Scientist: The target is the centromere-binding protein ParB C-terminal domain-containing protein: MSNHISRRDDVNPRDGEREHGDVTFADPTNKKYPIDSEEHVRAAWSYINKQANADKYDADEVETIKGRIKRAANKYDIEISDDH

The starting antibody Fv, numbered sequentially along each chain, is: VH: QVQLVQSGAEVKKPGASVKVSCKASGYPFTIGSINWVRQAPGQGLEWMGEIILYSGLTYYDEKFQGRVTMTRDTSISTAYMELSRLRSDDTAVYYCARYVKIDGILKLYWGQGTTVTVSS VL: DIQMTQSPSFLSASVGDRVTITCRASQSVLIFLAWYQQKPEKAPKRLIYKASNLDSGVPSRFSGSGSGTEFTLTISSLQPEDFATYYCQQLDEDPSTFGQGTKLEIK

Predicted complex (target, then binder):
């Protein structure tokens, strides 16, 4: 039900701002997975589909992140693959 | 190489303001952040605040009670820290320190420091 | 504000000694702690970030450990160039406070 993503113990969200500025993230709690451009949407999709990265989240959180990336992909009119 | 060069030493009277500059070079300016840290004579390090270079968003230690303003001018790759309503206990060396992610590693670079002396 | 308390405040040791400096936070800072070395009239130099990661160019005799509220910087075999003041800094919440410092003097 909730689309909330919990704070990760291994991430300081300020680092996301330092790296990317004040942009839209698929994980806004931790400032991870920027989705503010086509290039970032493609990178975010690649990263969340790697097991080591997905393992930092609960299964519901991974689905939330993926859903946000797919929504951004539709916004930018780009195609991303579901088969990883 | 990343480098930070700060403005020269300043002598101020109580009640005045000081504006210290920090010119960055060696990497695109809008990447990363600049922190301001001061050190009173014989004392430890004190964090004052941080500016995110891409957005201009600032974070301050509330103990300065709105006396501090941090800005940047991207056209000349320079960050500024202005401290107003100066008092004698603001006498310190003021450092800028830059976080920048290079090759996946968040690196930290320091300016040389700017001595500010506040005296009657 | 998170208080960072270092101990000891002053330490005298011989070349070759193993030196340990402790930093305690008044509340958990997770792993978001850095260690710095500062020599007289110089800017600080970061040694360790995120509690245990050695910064580039820092000799391997330096190491960091800990999480939560208690952190340790260790110098495994003290060298003459390690004479300096050492600071911890928490980076978990604003204001990003430093410890009061540990002055290391070499006999």
């Amino acid at each position: 039900m909730s689309n909330h993503i919990s704070r990760r113990d291994d991430v300081n969200p300020r680092d996301g701002e330092r790296e990317h500025g004040d942009v839209t993230f698929a994980d806004p709690t931790n400032k991870k997975y920027p989705i503010d451009s086509e290039e970032h949407v493609r990178a975010a999709w690649s990263y969340i589909n790697k097991q080591a990265n997905a393992d930092k989240y609960d299964a519901d959180e991974v689905e939330t992140i993926k859903g946000r990336i797919k929504r951004a992909a539709n916004k930018y009119d780009i195609e991303i693959s579901d088969d990883h | 190489q990343v480098q930070l060069v700060q403005s020269g030493a300043e002598v101020k009277k109580p009640g005045a303001s000081v504006k210290v500059s920090c010119k960055a070079s060696g990497y695109p300016f809008t990447i990363g952040s600049i922190n301001w840290v001061r050190q009173a004579p014989g004392q430890g390090l004190e964090w004052m605040g941080e500016i995110i270079l891409y957005s201009g968003l600032t974070y301050y230690d509330e103990k300065f009670q709105g006396r501090v303003t941090m800005t940047r001018d991207t056209s000349i790759s320079t960050a500024y820290m202005e401290l107003s309503r100066l008092r004698s206990d603001d006498t310190a060396v003021y450092y800028c320190a830059r976080y920048v992610k290079i090759d996946g590693i968040l690196k930290l670079y320091w300016g040389q420091g700017t001595t500010v002396t506040v005296s009657s | 504000d998170i208080q960072m308390t270092q101990s000891p405040s002053f330490l005298s040791a011989s070349v070759g000694d193993r030196v340990t400096i402790t930093c305690r936070a008044s509340q958990s800072v997770l792993i978001f702690l850095a260690w710095y070395q500062q020599k007289p009239e110089k800017a600080p130099k970061r040694l360790i970030y995120k509690a245990s990661n050695l910064d580039s160019g820092v000799p391997s005799r330096f190491s960091g450990s800990g999480s939560g509220t208690e952190f340790t910087l260790t110098i495994s075999s003290l060298q003459p160039e390690d004479f300096a003041t050492y600071y911890c800094q928490q980076l978990d919440e604003d204001p990003s406070t430093f410890g009061q410092g540990t002055k290391l003097e070499i006999k």

Colleague: All structures and binding effects here are computed estimates that only experiments could confirm.

Scientist: How does heavy Leu57→Lys affect recognition of the target?

Colleague: Predicted recognition improves greatly, and the substitution is kept. The starting design has no reliable pose, whereas this lysine in CDR-H2 forms a salt bridge with target Glu17. Pairing opposite charges probably helps settle the binder in place.

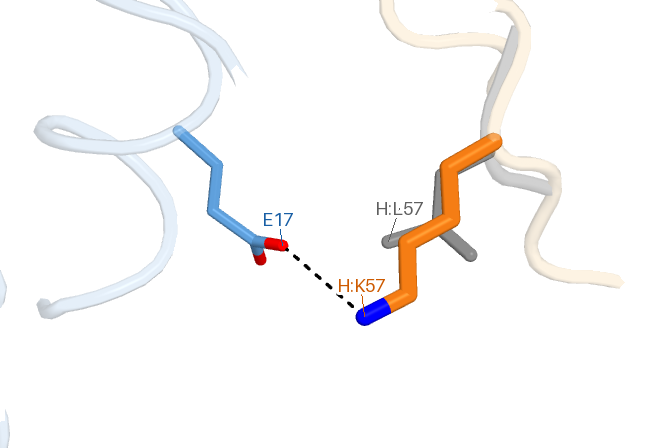
Heavy Leu57→Lys beside target Glu17, with the old side chain gray, the new one orange and the target's residues blue. Dashes in these pictures mark polar contacts in a single prediction; the text counts only contacts that most of the models share.

Scientist: I'm deciding whether to order a variant that adds heavy Ile31→Lys and heavy Lys101→Pro. How does it compare with the best design so far?

Colleague: It is predicted to bind better, and both substitutions carry forward. Heavy 31 only grazes target Arg18 with either side chain. Heavy Pro101 still rests against target Glu19 but lacks the lysine's salt bridge to it. These contacts don't explain the gain, and neither substitution can take the credit alone.

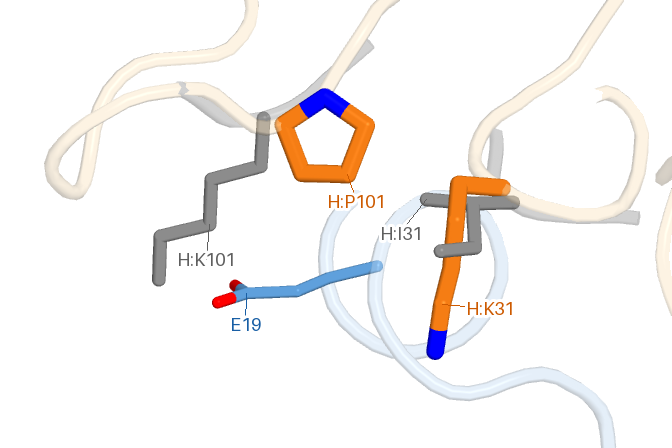
Heavy Lys101→Pro and heavy Ile31→Lys, shown with target Glu19.

Scientist: Say we put in heavy Gly32→Asn. Gain, loss, or no real change?

Colleague: A large predicted loss. This CDR-H1 residue keeps its backbone hydrogen bond to the backbone of target Arg18, so the contacts offer no explanation. Perhaps the loop needs glycine's small size or conformational freedom.

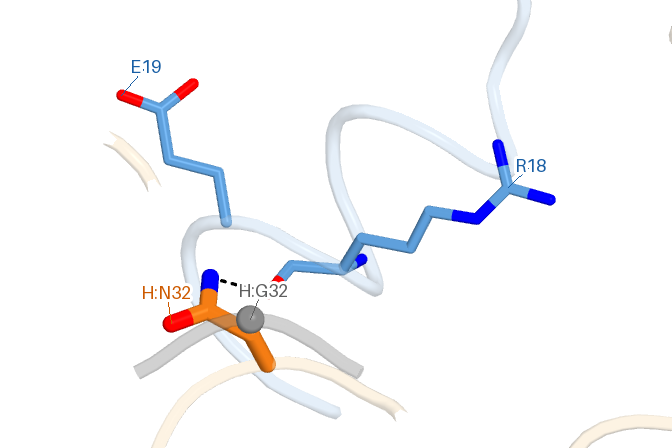
Heavy Gly32→Asn near target Arg18 and Glu19.

Scientist: So if I introduce heavy Ser33→Gly and heavy Leu106→Tyr, does binding go down?

Colleague: Yes, it is predicted to drop. Heavy 33 brushes target Arg18 either way. The tyrosine, in CDR-H3, retains leucine's packing against target Asp15 and Arg18, reaches target Glu19, and hydrogen-bonds to that glutamate and the aspartate's backbone. Heavy Lys31 and light Lys50 also gain hydrogen bonds to the target backbone. Added contacts evidently don't guarantee improvement, and the cause of the drop is unclear.

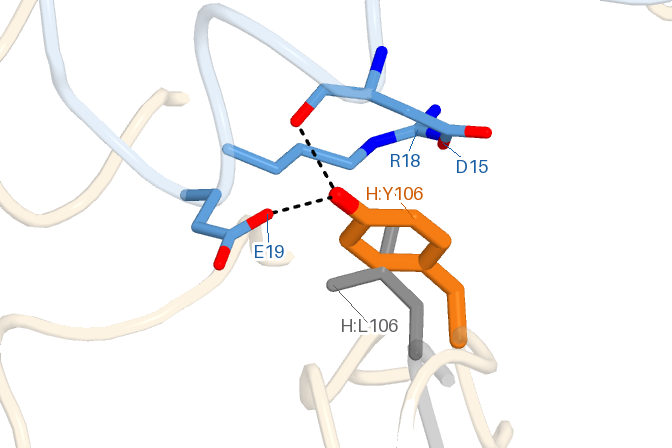
Heavy Leu106→Tyr among target Asp15, Arg18 and Glu19.

Scientist: With heavy Leu106→Glu and light Asp94→Trp, is the binder stronger or weaker than the best design so far?

Colleague: Much weaker, as modelled. The glutamate forms a salt bridge with target Arg18 but sits near the like charge of target Asp15. The tryptophan trades a salt bridge with target Arg14 for packing. Some contacts appear elsewhere, while heavy Tyr54, heavy Tyr59 and light Phe32 each lose some packing. Repulsion and the missing bridge could both contribute.

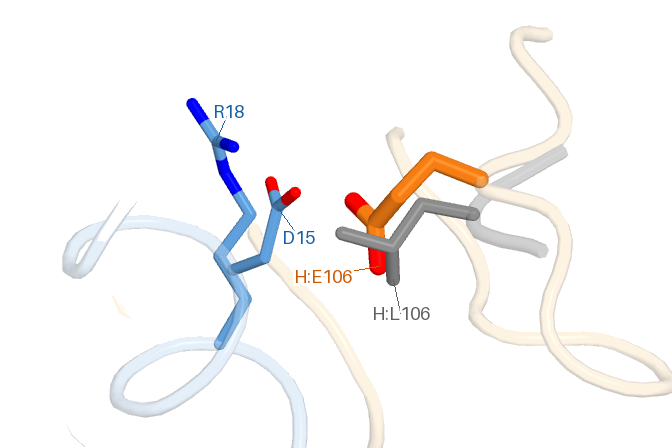
Heavy Leu106→Glu with target Asp15 and Arg18.

Scientist: What do heavy Ser33→Thr and light Leu91→Val do to recognition?

Colleague: Predicted recognition looks essentially the same, so neither is kept. Threonine leans more fully on target Arg18, and light 91 retains its backbone hydrogen bond to target Asn12. However, heavy Gly32 loses its bond to that arginine and heavy Ile52 comes off target Glu17, possibly cancelling any benefit.

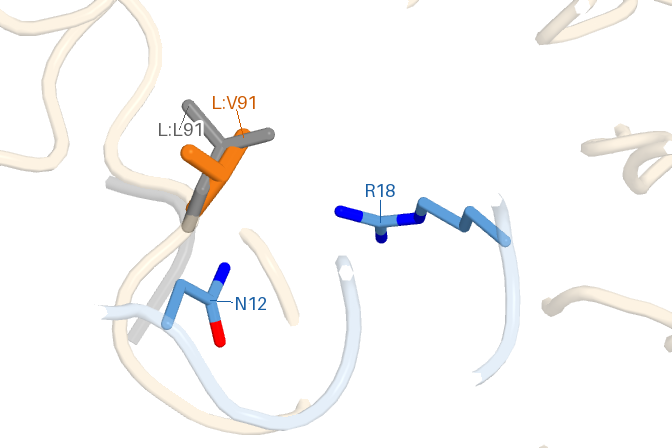
Light Leu91→Val with target Asn12 and Arg18.

Scientist: I'm deciding whether to order heavy Gly32→Glu. Does it bind better or worse?

Colleague: Far worse, according to the prediction. Glycine bonds backbone to backbone with target Arg18, but the variant can't be placed with confidence. Since asparagine also fares badly, this position may have little tolerance for a side chain.

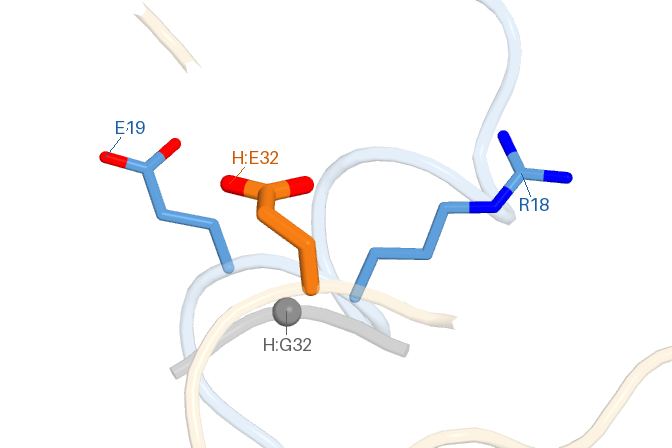
Heavy Gly32→Glu near target Arg18 and Glu19.

Scientist: Suppose this step brings in heavy Ser33→Trp and light Ile31→Tyr. Gain, loss, or neither?

Colleague: A large computed loss. Beforehand, the serine only skims target Arg18, and the isoleucine target Asp9 and Asp10. Afterwards there is no dependable pose to inspect. The bulky rings may crowd the interface, though either could be responsible.

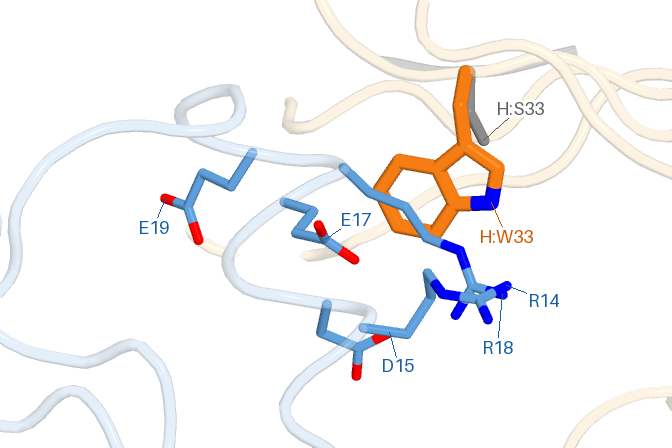
Heavy Ser33→Trp, overlaid on the earlier design's pose, with target Arg14, Glu17 and Arg18.

Scientist: If I introduce heavy Glu50→His, does binding go down?

Colleague: Yes, predicted binding falls sharply. This CDR-H2 glutamate lies against target Arg14 and forms salt bridges with target Arg14 and Arg18. With histidine, no convincing complex emerges. Being mostly neutral, histidine presumably can't balance those arginines.

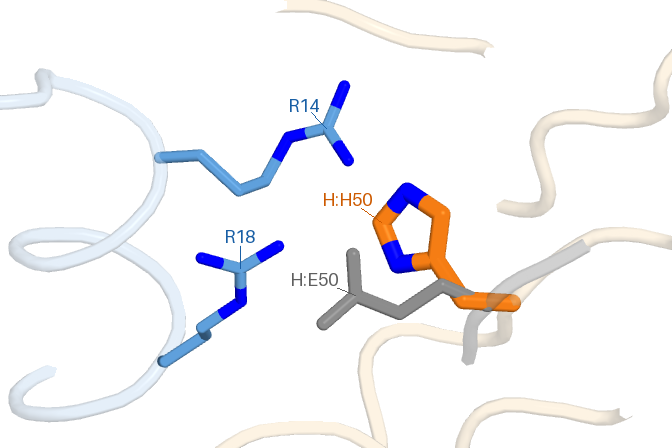
Heavy Glu50→His, overlaid on the earlier design's pose, with target Arg14 and Arg18.

Scientist: Which describes heavy Pro101→Arg with light Phe32→Met, a stronger binder or a weaker one?

Colleague: A weaker one, in the prediction. Arginine keeps the packing against target Glu19 and adds a salt bridge, while methionine covers target Asp10, Val11 and Asn12 as phenylalanine does. Heavy Tyr59 and light Lys50 gain contacts, but heavy Leu106 comes off target Arg18. That separation, or losing the rigid proline or flat aromatic ring, might outweigh the gains.

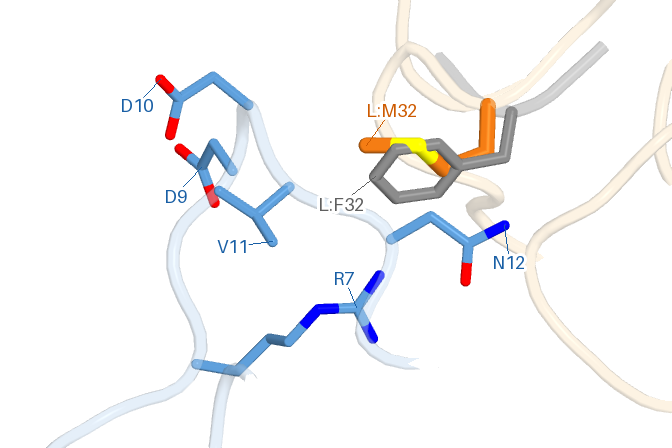
Light Phe32→Met beside target Asp10, Val11 and Asn12.

Scientist: Could you help me understand the effect of heavy Ile105→Val on recognition?

Colleague: It is predicted to stay about the same, and isoleucine remains. Neither side chain makes a lasting target contact from this CDR-H3 position, so trimming a carbon plausibly matters little.

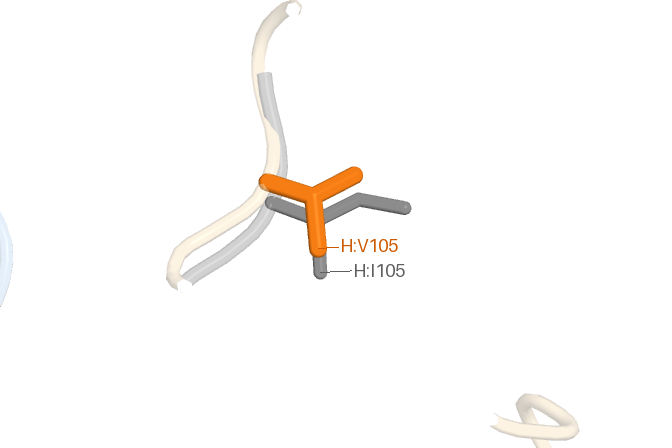
A close-up of heavy Ile105→Val.

Scientist: Would a heavy Ser33→Asp variant bind better or worse than the best design so far?

Colleague: Far worse, as computed. Serine hardly reaches target Arg18, whereas aspartate packs against it and forms a salt bridge, so the contacts alone don't explain this. Burying a charge is costly, and the bridge may not repay it.

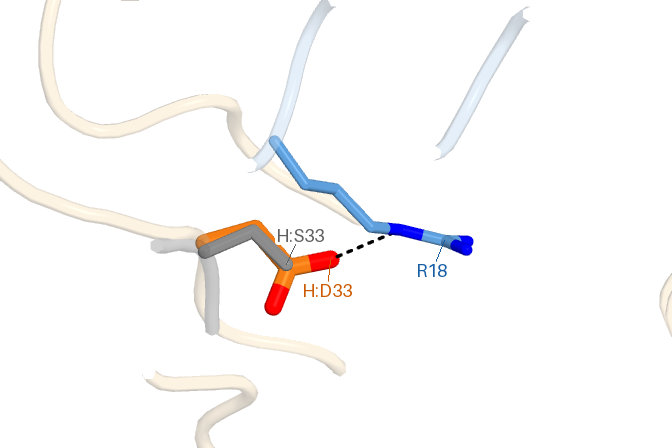
Heavy Ser33→Asp beside target Arg18.

Scientist: Say we engineer in heavy Glu50→Asp and light Phe32→Arg. Gain, loss, or no real change?

Colleague: A large loss is expected. No trustworthy pose remains, so the fate of the glutamate's bridges to target Arg14 and Arg18, and of the ring's packing along target Asp10 to Asn12, is unknown. Aspartate may be too short, or arginine a poor replacement for the ring.

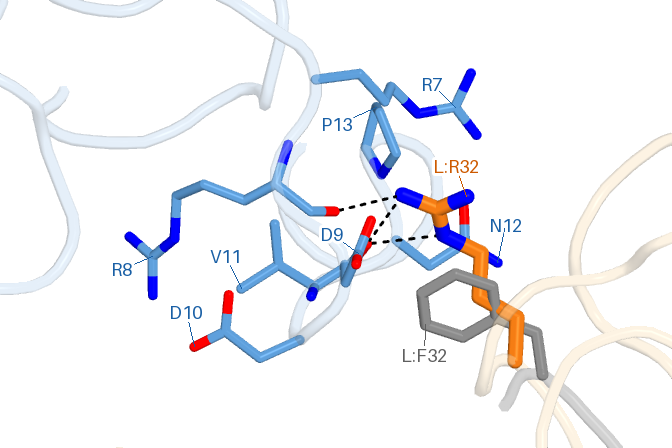
Light Phe32→Arg near target Asp10, Val11 and Asn12.

Scientist: If I introduce heavy Tyr99→Lys and light Asp94→Ser, does binding drop?

Colleague: Yes, steeply, by prediction. Lysine lies against target Arg18 as the CDR-H3 tyrosine does, but brings positive charges together. Serine replaces the salt bridge to target Arg14 with a hydrogen bond. Both substitutions seem ill suited to these arginines, despite added packing from heavy Ser33.

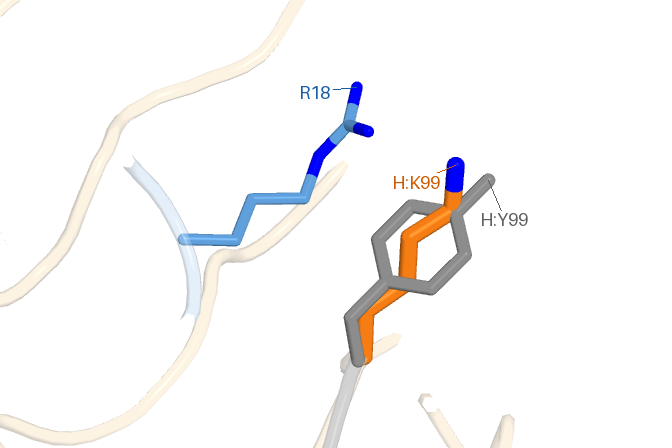
Heavy Tyr99→Lys beside target Arg18.

Scientist: Is the light Leu91→Gln variant a stronger binder or a weaker one?

Colleague: Neither; predicted binding is about equal, and leucine stays. This CDR-L3 residue hydrogen-bonds to target Asn12 through its backbone before and after, which probably explains why glutamine, like valine, is tolerated.

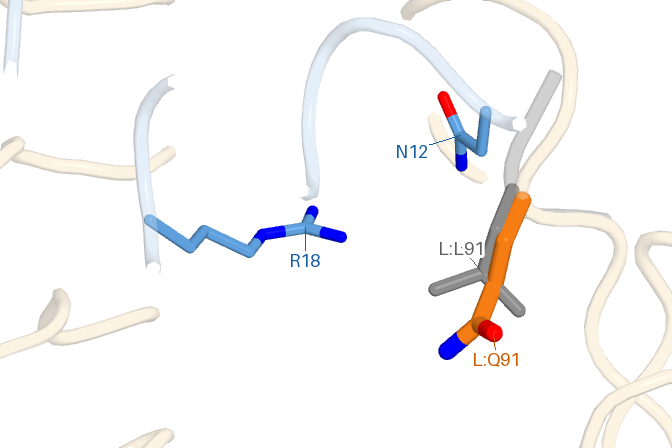
Light Leu91→Gln with target Asn12 and Arg18.

Scientist: How does heavy Tyr54→Phe affect recognition?

Colleague: Modelled recognition is essentially unchanged, so it isn't adopted. The CDR-H2 tyrosine rests on target Gly21, while phenylalanine only brushes target Gly21 and Val23. The tyrosine's hydroxyl seems to contribute little.

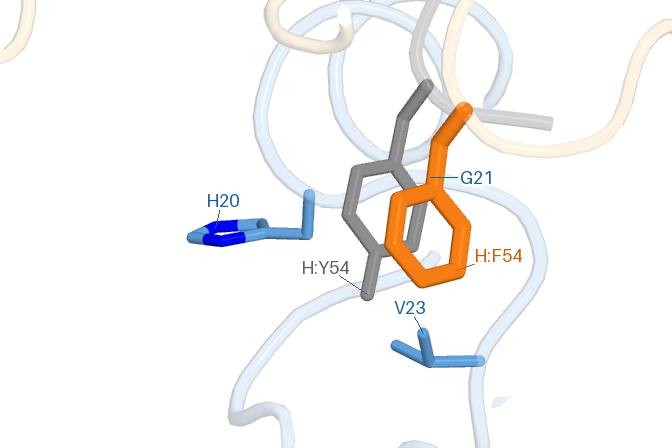
Heavy Tyr54→Phe near target His20, Gly21 and Val23.

Scientist: If I order heavy Tyr54→Gln with light Glu93→Ser, should I expect better or worse binding?

Colleague: Better; predicted binding improves, and both carry forward. Glutamine stays against target Gly21 and adds a hydrogen bond to the backbone of target Asp22. Heavy Glu50 gains packing against target Arg18, and heavy Tyr59 against target Glu17. Light 93 has no persistent target contact either way. The new bond may help, but this step doesn't separate the substitutions.

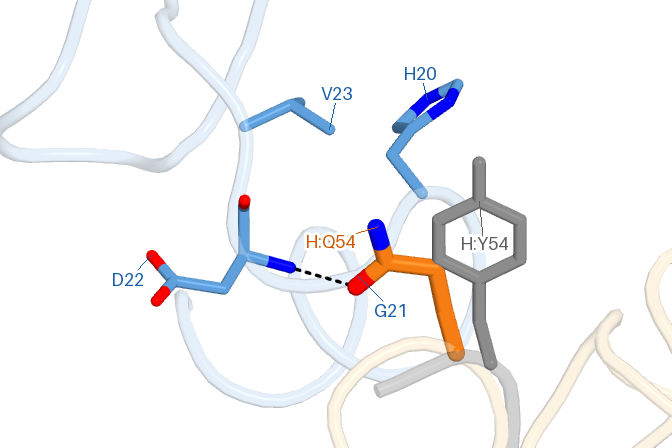
Heavy Tyr54→Gln near target Gly21 and Asp22.

Scientist: Say we add heavy Ser33→Arg and heavy Leu106→Lys. Gain, loss, or no real change?

Colleague: A large predicted loss. Serine grazes target Arg18 and leucine lies against target Asp15 and Arg18, but the variant has no reliable placement. Long, positive side chains near that arginine may bring repulsion or crowding.

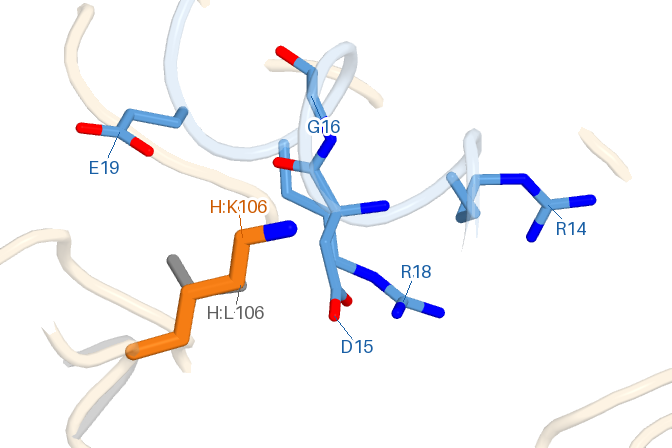
Heavy Leu106→Lys, overlaid on the earlier design's pose, with target Arg14, Asp15 and Arg18.

Scientist: Which design comes out best overall?

Colleague: The one carrying heavy Ile31→Lys, Tyr54→Gln, Leu57→Lys and Lys101→Pro, plus light Glu93→Ser. It has a confidently modelled interface and is predicted to bind far better than the start. Its sequence is: VH: QVQLVQSGAEVKKPGASVKVSCKASGYPFTKGSINWVRQAPGQGLEWMGEIILQSGKTYYDEKFQGRVTMTRDTSISTAYMELSRLRSDDTAVYYCARYVPIDGILKLYWGQGTTVTVSS VL: DIQMTQSPSFLSASVGDRVTITCRASQSVLIFLAWYQQKPEKAPKRLIYKASNLDSGVPSRFSGSGSGTEFTLTISSLQPEDFATYYCQQLDSDPSTFGQGTKLEIK

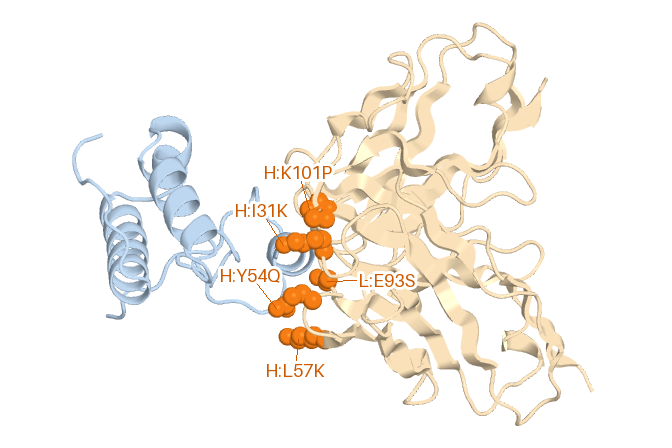
The whole final complex, with the target pale blue, the binder pale orange and side chains that differ from the start as orange spheres.

Scientist: What does this target want from a binder?

Colleague: The predictions favor well-placed charges along its helix: acidic heavy Glu50 facing target Arg14 and Arg18, acidic light Asp94 facing target Arg14, and basic heavy Lys57 facing target Glu17. They favor uncharged packing around these, from heavy Ile52, Tyr59, Tyr99, Pro101 and Leu106, with glycine at heavy 32 bonding to the target backbone.

On the flanking loops, the preferred design sets hydrophobic light Leu30 and Phe32 along target Asp9 to Asn12, and polar heavy Gln54 by the backbone of target Asp22. Light 91 and heavy 105 tolerate the replacements tried.

The predictions argue against enlarging heavy Gly32 or removing the acids that face the target's arginines. They also disfavor bulk or charge at heavy 33 and charge at heavy 99 or 106, although much of that evidence comes from paired substitutions. An extra salt bridge is not enough by itself to improve predicted binding.